The target is Ribonuclease VapC from Actinomycetes, in a sequence that may be one domain of the protein.

Target sequence: MIVIDSSALVEALAGDAPADELLTSVAENRLHIPHLLDYEFRNAMRSLLLGGRISEARAEGARIVKAGLPFTRHADDLTAGRAWDLRADFNGYDATYVALAEALDRTLVTTDEKIYKVARKYIDVDLSIDRESAVKPMPSASSLSGPTASDPPAGT
The first parent, a 73-residue minibinder: MEELKELRKELRKRLAEKLKEVIKNADEFNPSAKRILQKIAERFFSDEDSEEGTETLISLIRGLEEFERRVKR

Folding the sequences together gives this model.
């Protein structure tokens, strides 16, 4: 049982070379998500497709596989107070995943190094990236939380 | 119920056949999708039998059938 954020799910289902650990985590675990992930995933597929980062076939395949995965979805009201308390460290989107993982006492799986570095103060975090592809995870997926000016573009 | 169990058994068999077909052609989709479909197939062919699994199987079959129609255009 794990909590997965949208960066990790997008990489697993639509990435060029997702780490085998990430694929195993998605396929072999019950995935706990906030309802927010559904909207972030849809937006990520749209952005990657229109931006030329993935083909139509890859976007459709990712959407089909996601529809078959066994998600347990959590309403925001259970974790909203804690997510707000985390506002100094996370934007509202990232804080939602961190608060959910904390409430469930489960590992958060992410491909976002910024989330990993900060969230590990509160929860167990699995940074599921391939070291060879660590420079180029799908950056628009990892920027779903509103990128800062210092976020690198997907240049690798 | 016997009728519901027979329906689930038939749906799992139908899914197995569809997944084998999709896995054969998965290079057209996405390499990651092929790996995940293989692992999902392994889970659904285990001895686990639940109503949640049946709804997931139905949703996956519908999605795969829709995708095949769109690609063949």

Structures and outcomes alike are computed here, not measured: every verdict on binding is a prediction read from a modelled interface.

## Asn30 to Ser

Asn30 sits in the loop before the binder's helix 2, where its side chain hydrogen-bonds to the backbone of target Leu13. Assume Asn30 to Ser is introduced. Is binding to the target predicted to drop?

No, it is predicted to stay level, so the parent keeps Asn30. The model gives no trustworthy placement for Ser30. Serine is shorter but still polar, which may be why the change is tolerated.

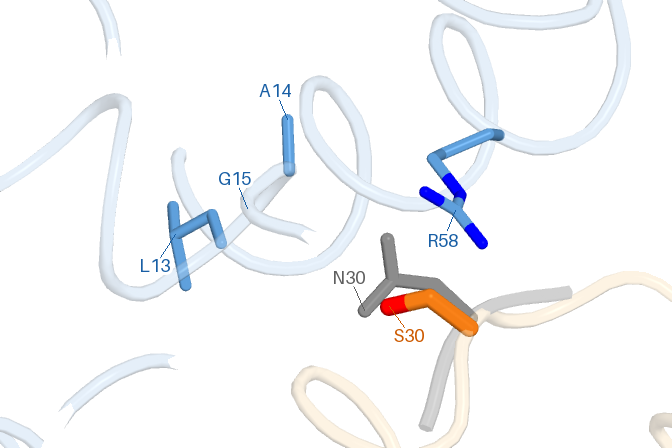
Asn30 to Ser on the binder, old side chain gray and new one orange, with target residues Leu13, Ala14, Gly15 and Arg58 in blue. Each close-up shows one of several predicted models, with close polar atoms joined by dashes; only those that persist from model to model count as bonds in the text.

## Phe67 to Asp with Arg70 to Met

Both residues lie on helix 3. Phe67 rests against target Ala57, Glu60 and Ile64, while Arg70 forms a salt bridge with target Glu60. Predict the outcome of making both replacements on complex formation with the target.

They are predicted to leave complex formation unaffected, and the parent stands. Asp67 still touches Ile64 but brings a negative charge near Glu60, and Met70 has no steady partner. Elsewhere, binder Lys39 gains a salt bridge with target Asp20, which may offset the losses.

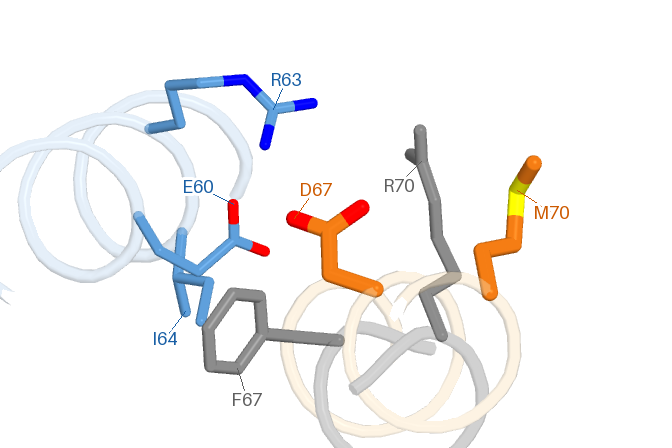
Phe67 to Asp and Arg70 to Met, with the old binder laid onto the new pose and target residues Glu60, Arg63 and Ile64 shown.

## Phe67 to Trp

The parent still has Phe67 against Ala57, Glu60 and Ile64 of the target. Does a larger aromatic ring, Phe67 to Trp, improve complementarity at the interface?

No, predicted binding is unchanged, and Phe67 stays. Trp67 keeps its contact with Ala57 and Glu60, adds a side-chain hydrogen bond to the backbone of Ala57, and loses Ile64. One aromatic residue replaces another, so gain and loss plausibly balance.

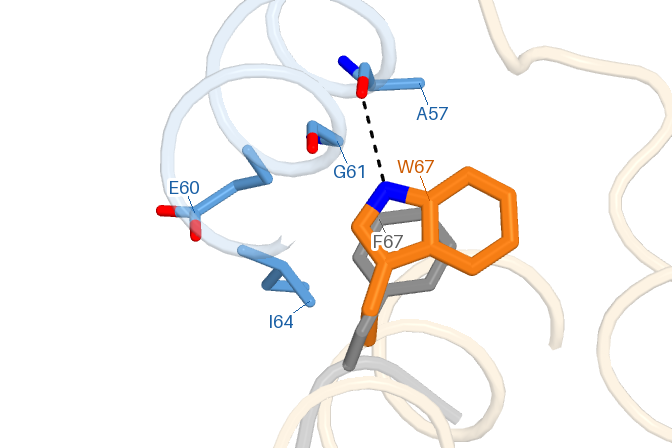
Phe67 to Trp on the binder, beside target residues Ala57, Glu60, Gly61 and Ile64.

## Glu68 to Phe

Glu68 is next door on helix 3, yet it has no steady contact with the target. Does Glu68 to Phe leave binding unchanged?

No, binding is predicted to go up, and Phe68 is carried forward. The new ring touches nothing on the target either. The changes are elsewhere: Asn30 now also hydrogen-bonds to the backbone of target Arg58, and Lys39 pairs with Asp20 and meets Leu23, while Ile36 loses Val65 and Arg43 loses Pro70. How a residue away from the interface would cause this, the contacts do not say.

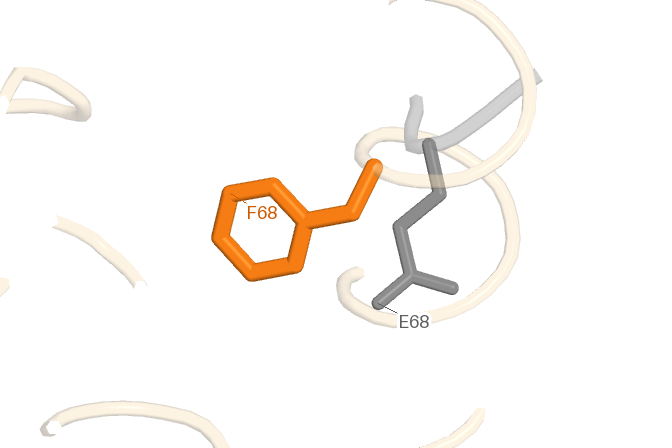
Glu68 to Phe on the binder, with no target residue close enough to be drawn.

## Lys39 to His with Phe67 to Asn

In the new parent, Lys39 on helix 2 makes a salt bridge with target Asp20, hydrogen-bonds to Thr24, and lies along Leu23, Thr24 and Ala27. Phe67 keeps its place against Ala57, Glu60 and Ile64. Assume Lys39 to His and Phe67 to Asn are introduced together. Is binding predicted to drop?

Yes, and by a large margin; both replacements are dropped. Neither new side chain has a reliable modelled position. Histidine is shorter than lysine and often uncharged, so it may pair poorly with Asp20. Still, the variant cannot tell us which replacement does the harm.

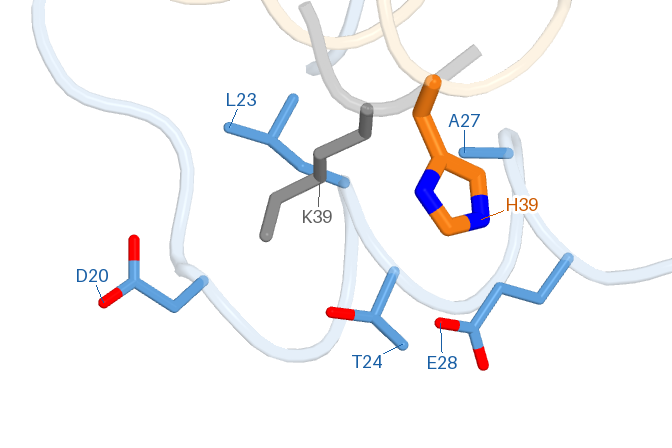
Lys39 to His on the binder, beside target residues Asp20, Leu23, Thr24, Ala27 and Glu28.

## Ile36 to Leu

Ile36, on helix 2, nestles among target Leu13, Leu23 and Val26. Predict the outcome of Ile36 to Leu on complex formation.

Complex formation is predicted to be favoured, and Leu36 joins the parent. It keeps Leu23 and Val26 and exchanges Leu13 for Ala27. The two side chains are equally greasy and equal in size, so the likely difference is shape: leucine branches farther out.

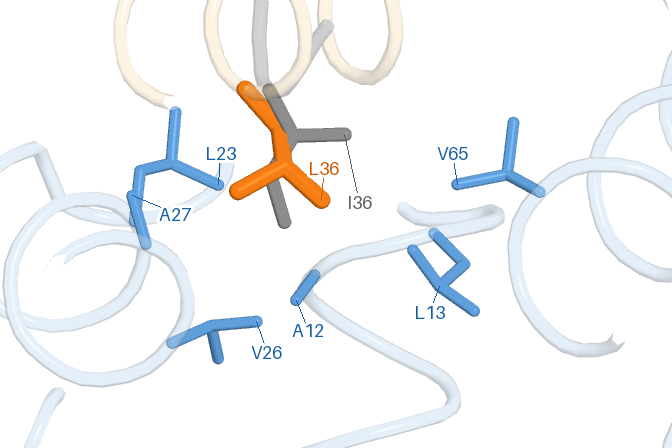
Ile36 to Leu on the binder, among target residues Ala12, Leu13, Leu23, Val26, Ala27 and Val65.

## Ser32 to Tyr

Ser32 lies near the start of helix 2, against target Pro18. Does Ser32 to Tyr improve complementarity there?

No, binding is predicted to be unchanged, and Ser32 remains. Tyr32 covers more of the target, reaching Asp16, Ala17 and Pro18. But Phe29 loses Ala57, and two hydrogen bonds to the target's backbone vanish: Asn30 to Leu13 and Arg35 to Pro18. The larger side chain may simply buy its contacts at its neighbours' expense.

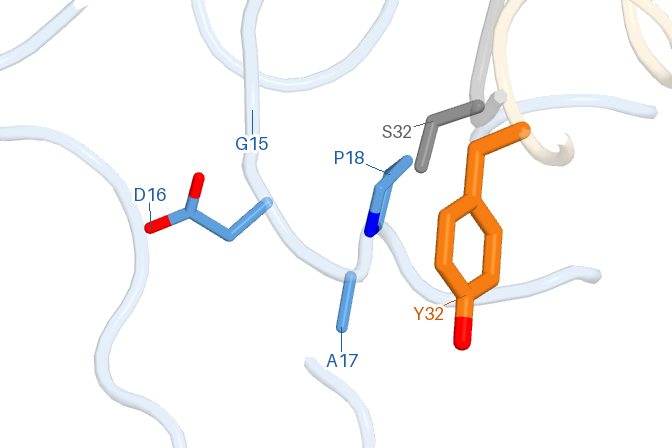
Ser32 to Tyr on the binder, beside target residues Gly15, Asp16, Ala17 and Pro18.

## Leu36 to Phe with Leu60 to Phe

Leu36 now touches target Leu23, Val26 and Ala27; Leu60, on helix 3, touches Val65 and Gly68. Does turning both into Phe leave binding unchanged?

No, it is predicted to go down sharply, and the parent keeps both leucines. Neither ring is placed with confidence. Phenylalanine is bulkier, so one or both may be too large for the space, though the pair cannot be separated here.

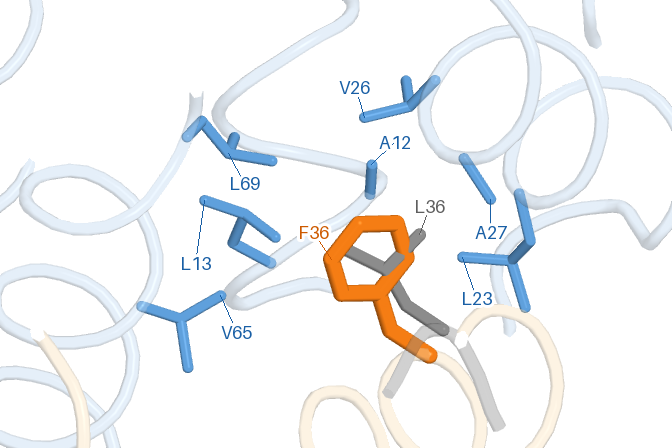
Leu36 to Phe on the binder, among target residues Ala12, Leu13, Leu23, Val26, Ala27, Val65 and Leu69.

## Ile40 to Thr

One turn along helix 2 from Leu36, Ile40 presses against target Ala27. Assume Ile40 to Thr is introduced. Is binding predicted to drop?

Yes, and heavily, so Ile40 stays. Thr40 only grazes Ala27. Phe67 picks up Gly61, while Phe29 loses Ala57. Threonine is smaller and more polar than isoleucine, and the loss of greasy surface is the probable cause.

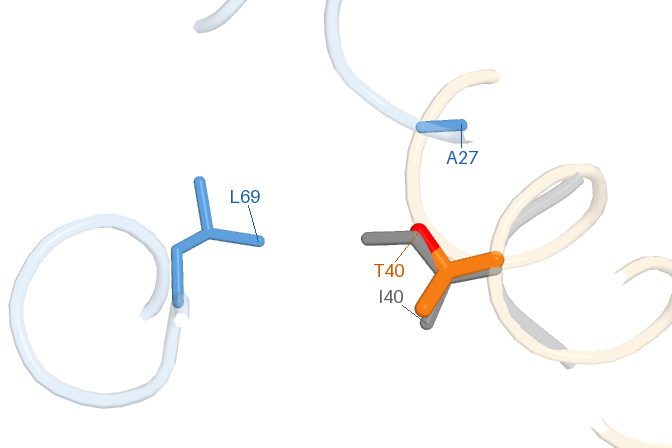
Ile40 to Thr on the binder, beside target residues Ala27 and Leu69.

## Phe29 to Leu with Ser32 to Gly

Phe29, in the loop before helix 2, lies on target Ala57 and Gly61. Ser32 still meets Pro18. Predict the outcome of shrinking both, Phe29 to Leu and Ser32 to Gly.

Complex formation is predicted to be strongly favoured, and both replacements enter the parent. Leu29 keeps only Gly61, and Gly32 just brushes Ala12, Pro18 and Leu23. Yet Asn30 now lies against Leu13 and Ala14, and Ala33 against Leu13. Less bulk may let these neighbours settle closer; the credit belongs to the pair.

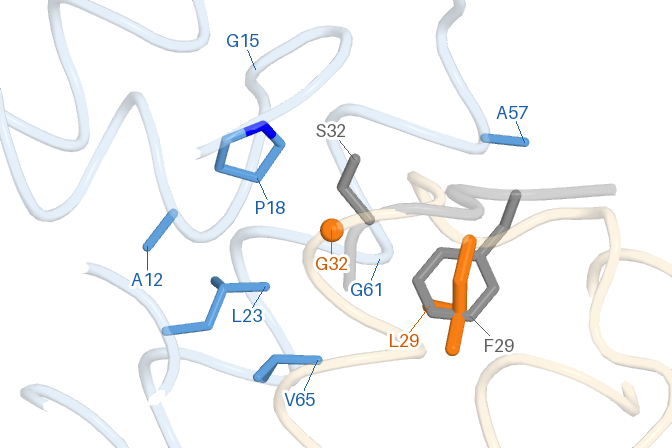
Phe29 to Leu and Ser32 to Gly on the binder, near target residues Ala12, Gly15, Pro18, Leu23, Ala57, Gly61 and Val65.

## Gly53 to Thr

Gly53, on helix 3, has no steady contact with the target. Does Gly53 to Thr improve complementarity?

No, binding is predicted to worsen, and glycine is kept. Thr53 makes no steady contact either, so the contacts offer no explanation.

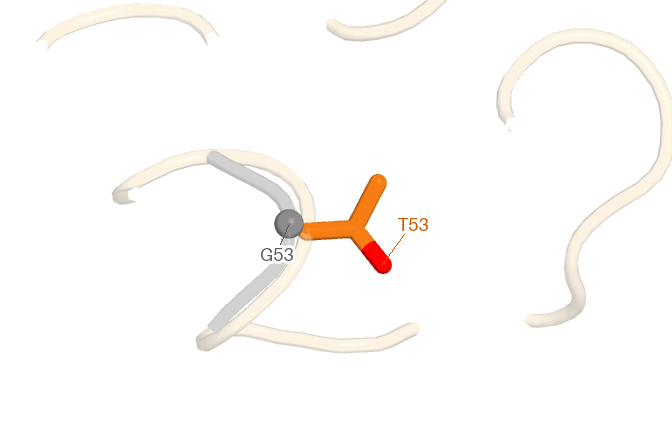
Gly53 to Thr on the binder, with no target residue close enough to be drawn.

## Glu28 to Gln with Phe67 to Tyr

Glu28, in the loop, skims target Ala57 and Arg58. Phe67 now covers Ala57, Glu60, Gly61 and Ile64. Do these two replacements leave binding unchanged?

Yes, it is predicted to be unchanged, and the parent stands. Gln28 skims the same two residues. Tyr67 keeps all four contacts and adds a side-chain hydrogen bond to the backbone of Ala57. With the aromatic surface preserved, a level result is plausible.

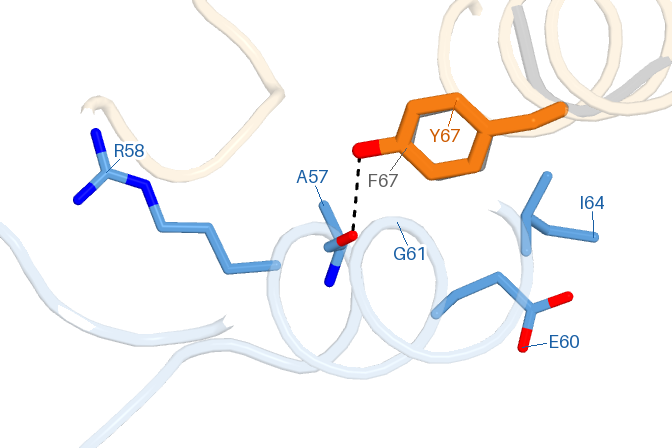
Phe67 to Tyr on the binder, beside target residues Ala57, Arg58, Glu60, Gly61 and Ile64.

## Leu60 to Phe with Arg70 to Pro

Leu60 sits against target Val65 and Gly68, and Arg70 is paired with Glu60. Assume Leu60 to Phe and Arg70 to Pro are introduced. Is binding predicted to drop?

Yes, far down, and neither is kept. Phe60 holds the old contacts and adds Leu69, and Glu28 gains Ala57. But Pro70 loses the salt bridge, and binder Glu52 and Thr56 both lose target Pro70. The bulkier ring may push helix 3 out of place, though proline could share the blame.

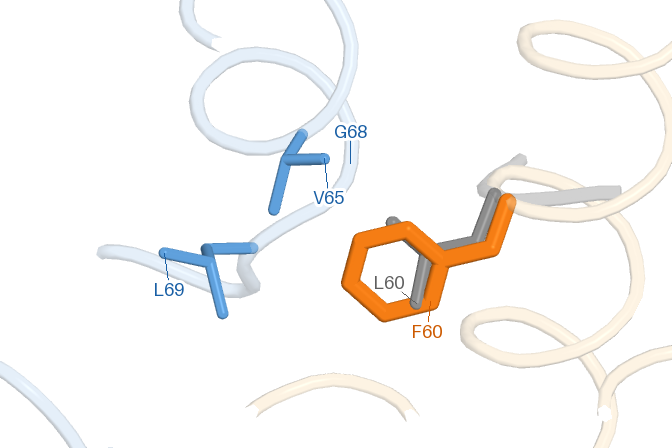
Leu60 to Phe on the binder, beside target residues Val65, Gly68 and Leu69.

## Phe67 to Lys

Phe67 still spans Ala57, Glu60, Gly61 and Ile64. Predict the outcome of replacing it with Lys, a positive charge near the target's Glu60.

Complex formation is predicted to be disfavoured, and Phe67 stays. Lys67 keeps Glu60 and Ile64 but gives up Ala57 and Gly61. Glu28 gains Ala57, while Arg70 loses its salt bridge with Glu60. Losing the broad aromatic surface may matter, although the earlier Asp67 variant, altered at Arg70 too, held level without it.

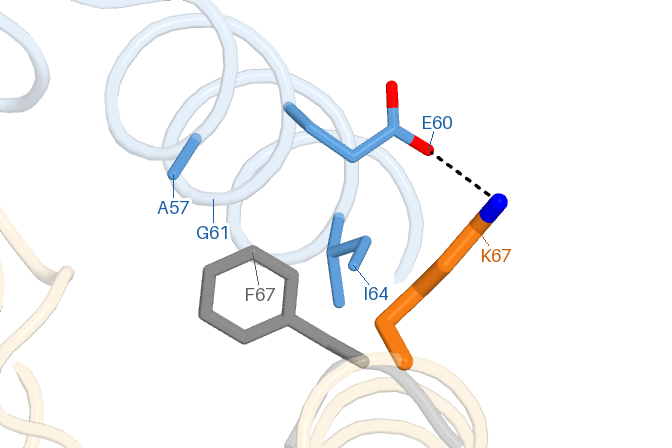
Phe67 to Lys on the binder, beside target residues Ala57, Glu60, Gly61 and Ile64.

## Arg70 to Ala

Arg70, near the end of helix 3, makes a salt bridge with target Glu60. Does removing that charge, Arg70 to Ala, improve the interface?

No, binding is predicted to be unchanged, and the parent keeps Arg70. Ala70 has no steady contact, so the salt bridge probably adds little to the predicted binding.

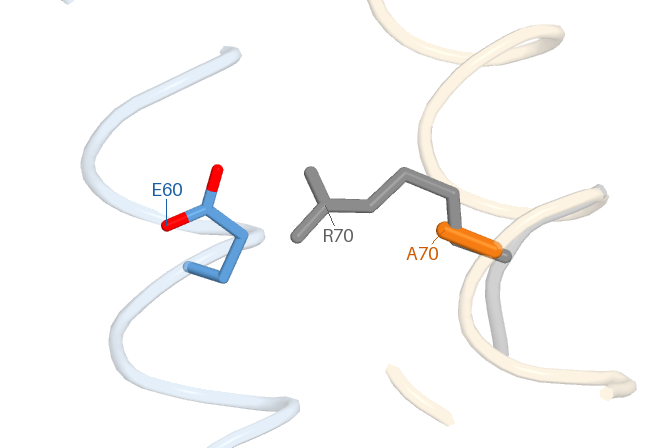
Arg70 to Ala on the binder, beside target residue Glu60.

## Glu28 to Trp with Leu37 to Met

Glu28 skims Ala57 and Arg58; Leu37, on helix 2, rests on target Val65. Do Glu28 to Trp and Leu37 to Met leave binding unchanged?

No, it is predicted to go down by a wide margin, and both are discarded. Met37 keeps Val65. Trp28 settles on Gly61, where Phe67 loses its own contact. The large ring may be crowding Phe67 out, but the two replacements are not separated.

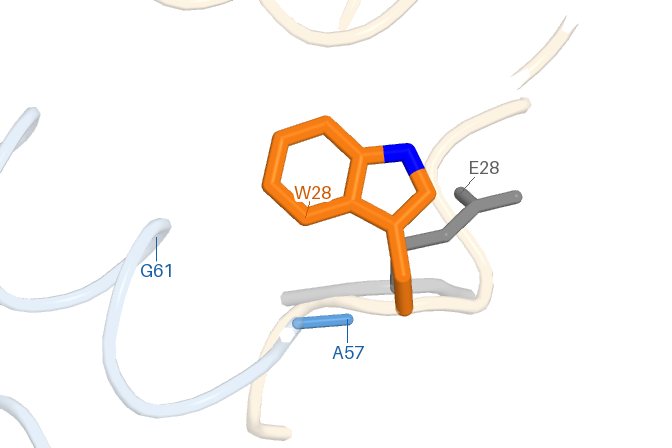
Glu28 to Trp on the binder, beside target residues Ala57 and Gly61.

## Glu52 to Leu

Glu52, on helix 3, lies against target Pro70. Assume it becomes Leu. Is binding predicted to drop?

Yes, it is predicted to drop, and Glu52 stays. Leu52 still touches Pro70, but Arg43 loses its hydrogen bond to the backbone of target Ala27. That loss may contribute, since the greasier side chain gains no new partner.

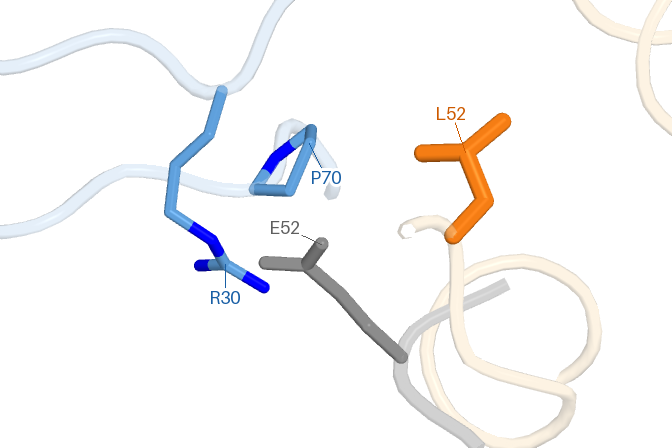
Glu52 to Leu on the binder, beside target residues Arg30 and Pro70.

## Leu36 to Ala

Leu36 holds Leu23, Val26 and Ala27 of the target. Predict the outcome of cutting it back to Ala.

Complex formation is predicted to be strongly disfavoured, and Leu36 remains. Ala36 has no dependable modelled position. Alanine is probably too small to fill the space leucine occupies.

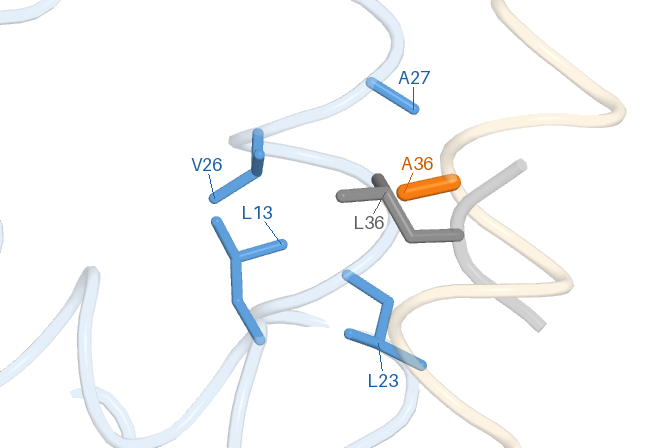
Leu36 to Ala on the binder, among target residues Leu13, Leu23, Val26 and Ala27.

## What this target wants

The overall best is the parent carrying Phe29 to Leu, Ser32 to Gly, Ile36 to Leu and Glu68 to Phe, predicted to bind far better than the starting design.

The best design: MEELKELRKELRKRLAEKLKEVIKNADELNPGAKRLLQKIAERFFSDEDSEEGTETLISLIRGLEEFFRRVKR

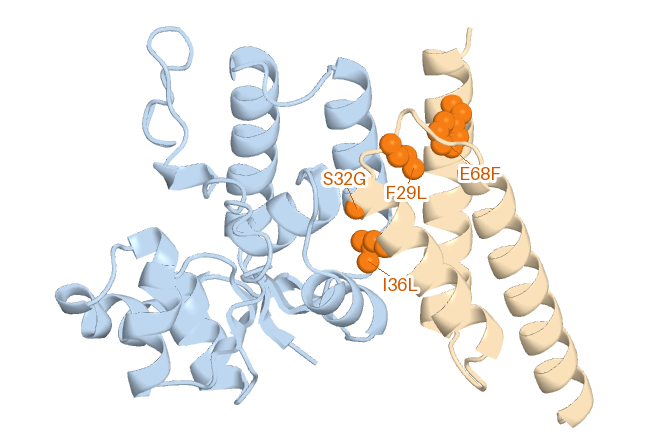
The whole complex, target pale blue and binder pale orange, with the side chains that differ from the start as orange spheres.

What do the predictions favor? First, a greasy helix 2. Position 36 wants leucine, facing target Leu23, Val26 and Ala27: isoleucine is weaker and alanine far worse, while phenylalanine fails in company. Position 40 wants isoleucine, not threonine, against Ala27. Leu60, facing Val65 and Gly68, is best left alone, since both variants with phenylalanine there fall sharply, each with a second change.

Second, keep lysine at 39, where it can pair with target Asp20; the evidence is one double replacement. At the loop and the start of helix 2, small residues at 29 and 32 do well together, though their shares are unknown.

Third, position 67 accepts Phe, Trp or Tyr over Ala57 and Glu60, but not Lys; Asp held level only alongside Met70. The salt bridge from Arg70 looks dispensable, as alanine does equally well. Avoid tryptophan at 28 paired with methionine at 37, and leave Glu52 and Gly53 as they are. Phe68 helps for reasons the contacts do not reveal.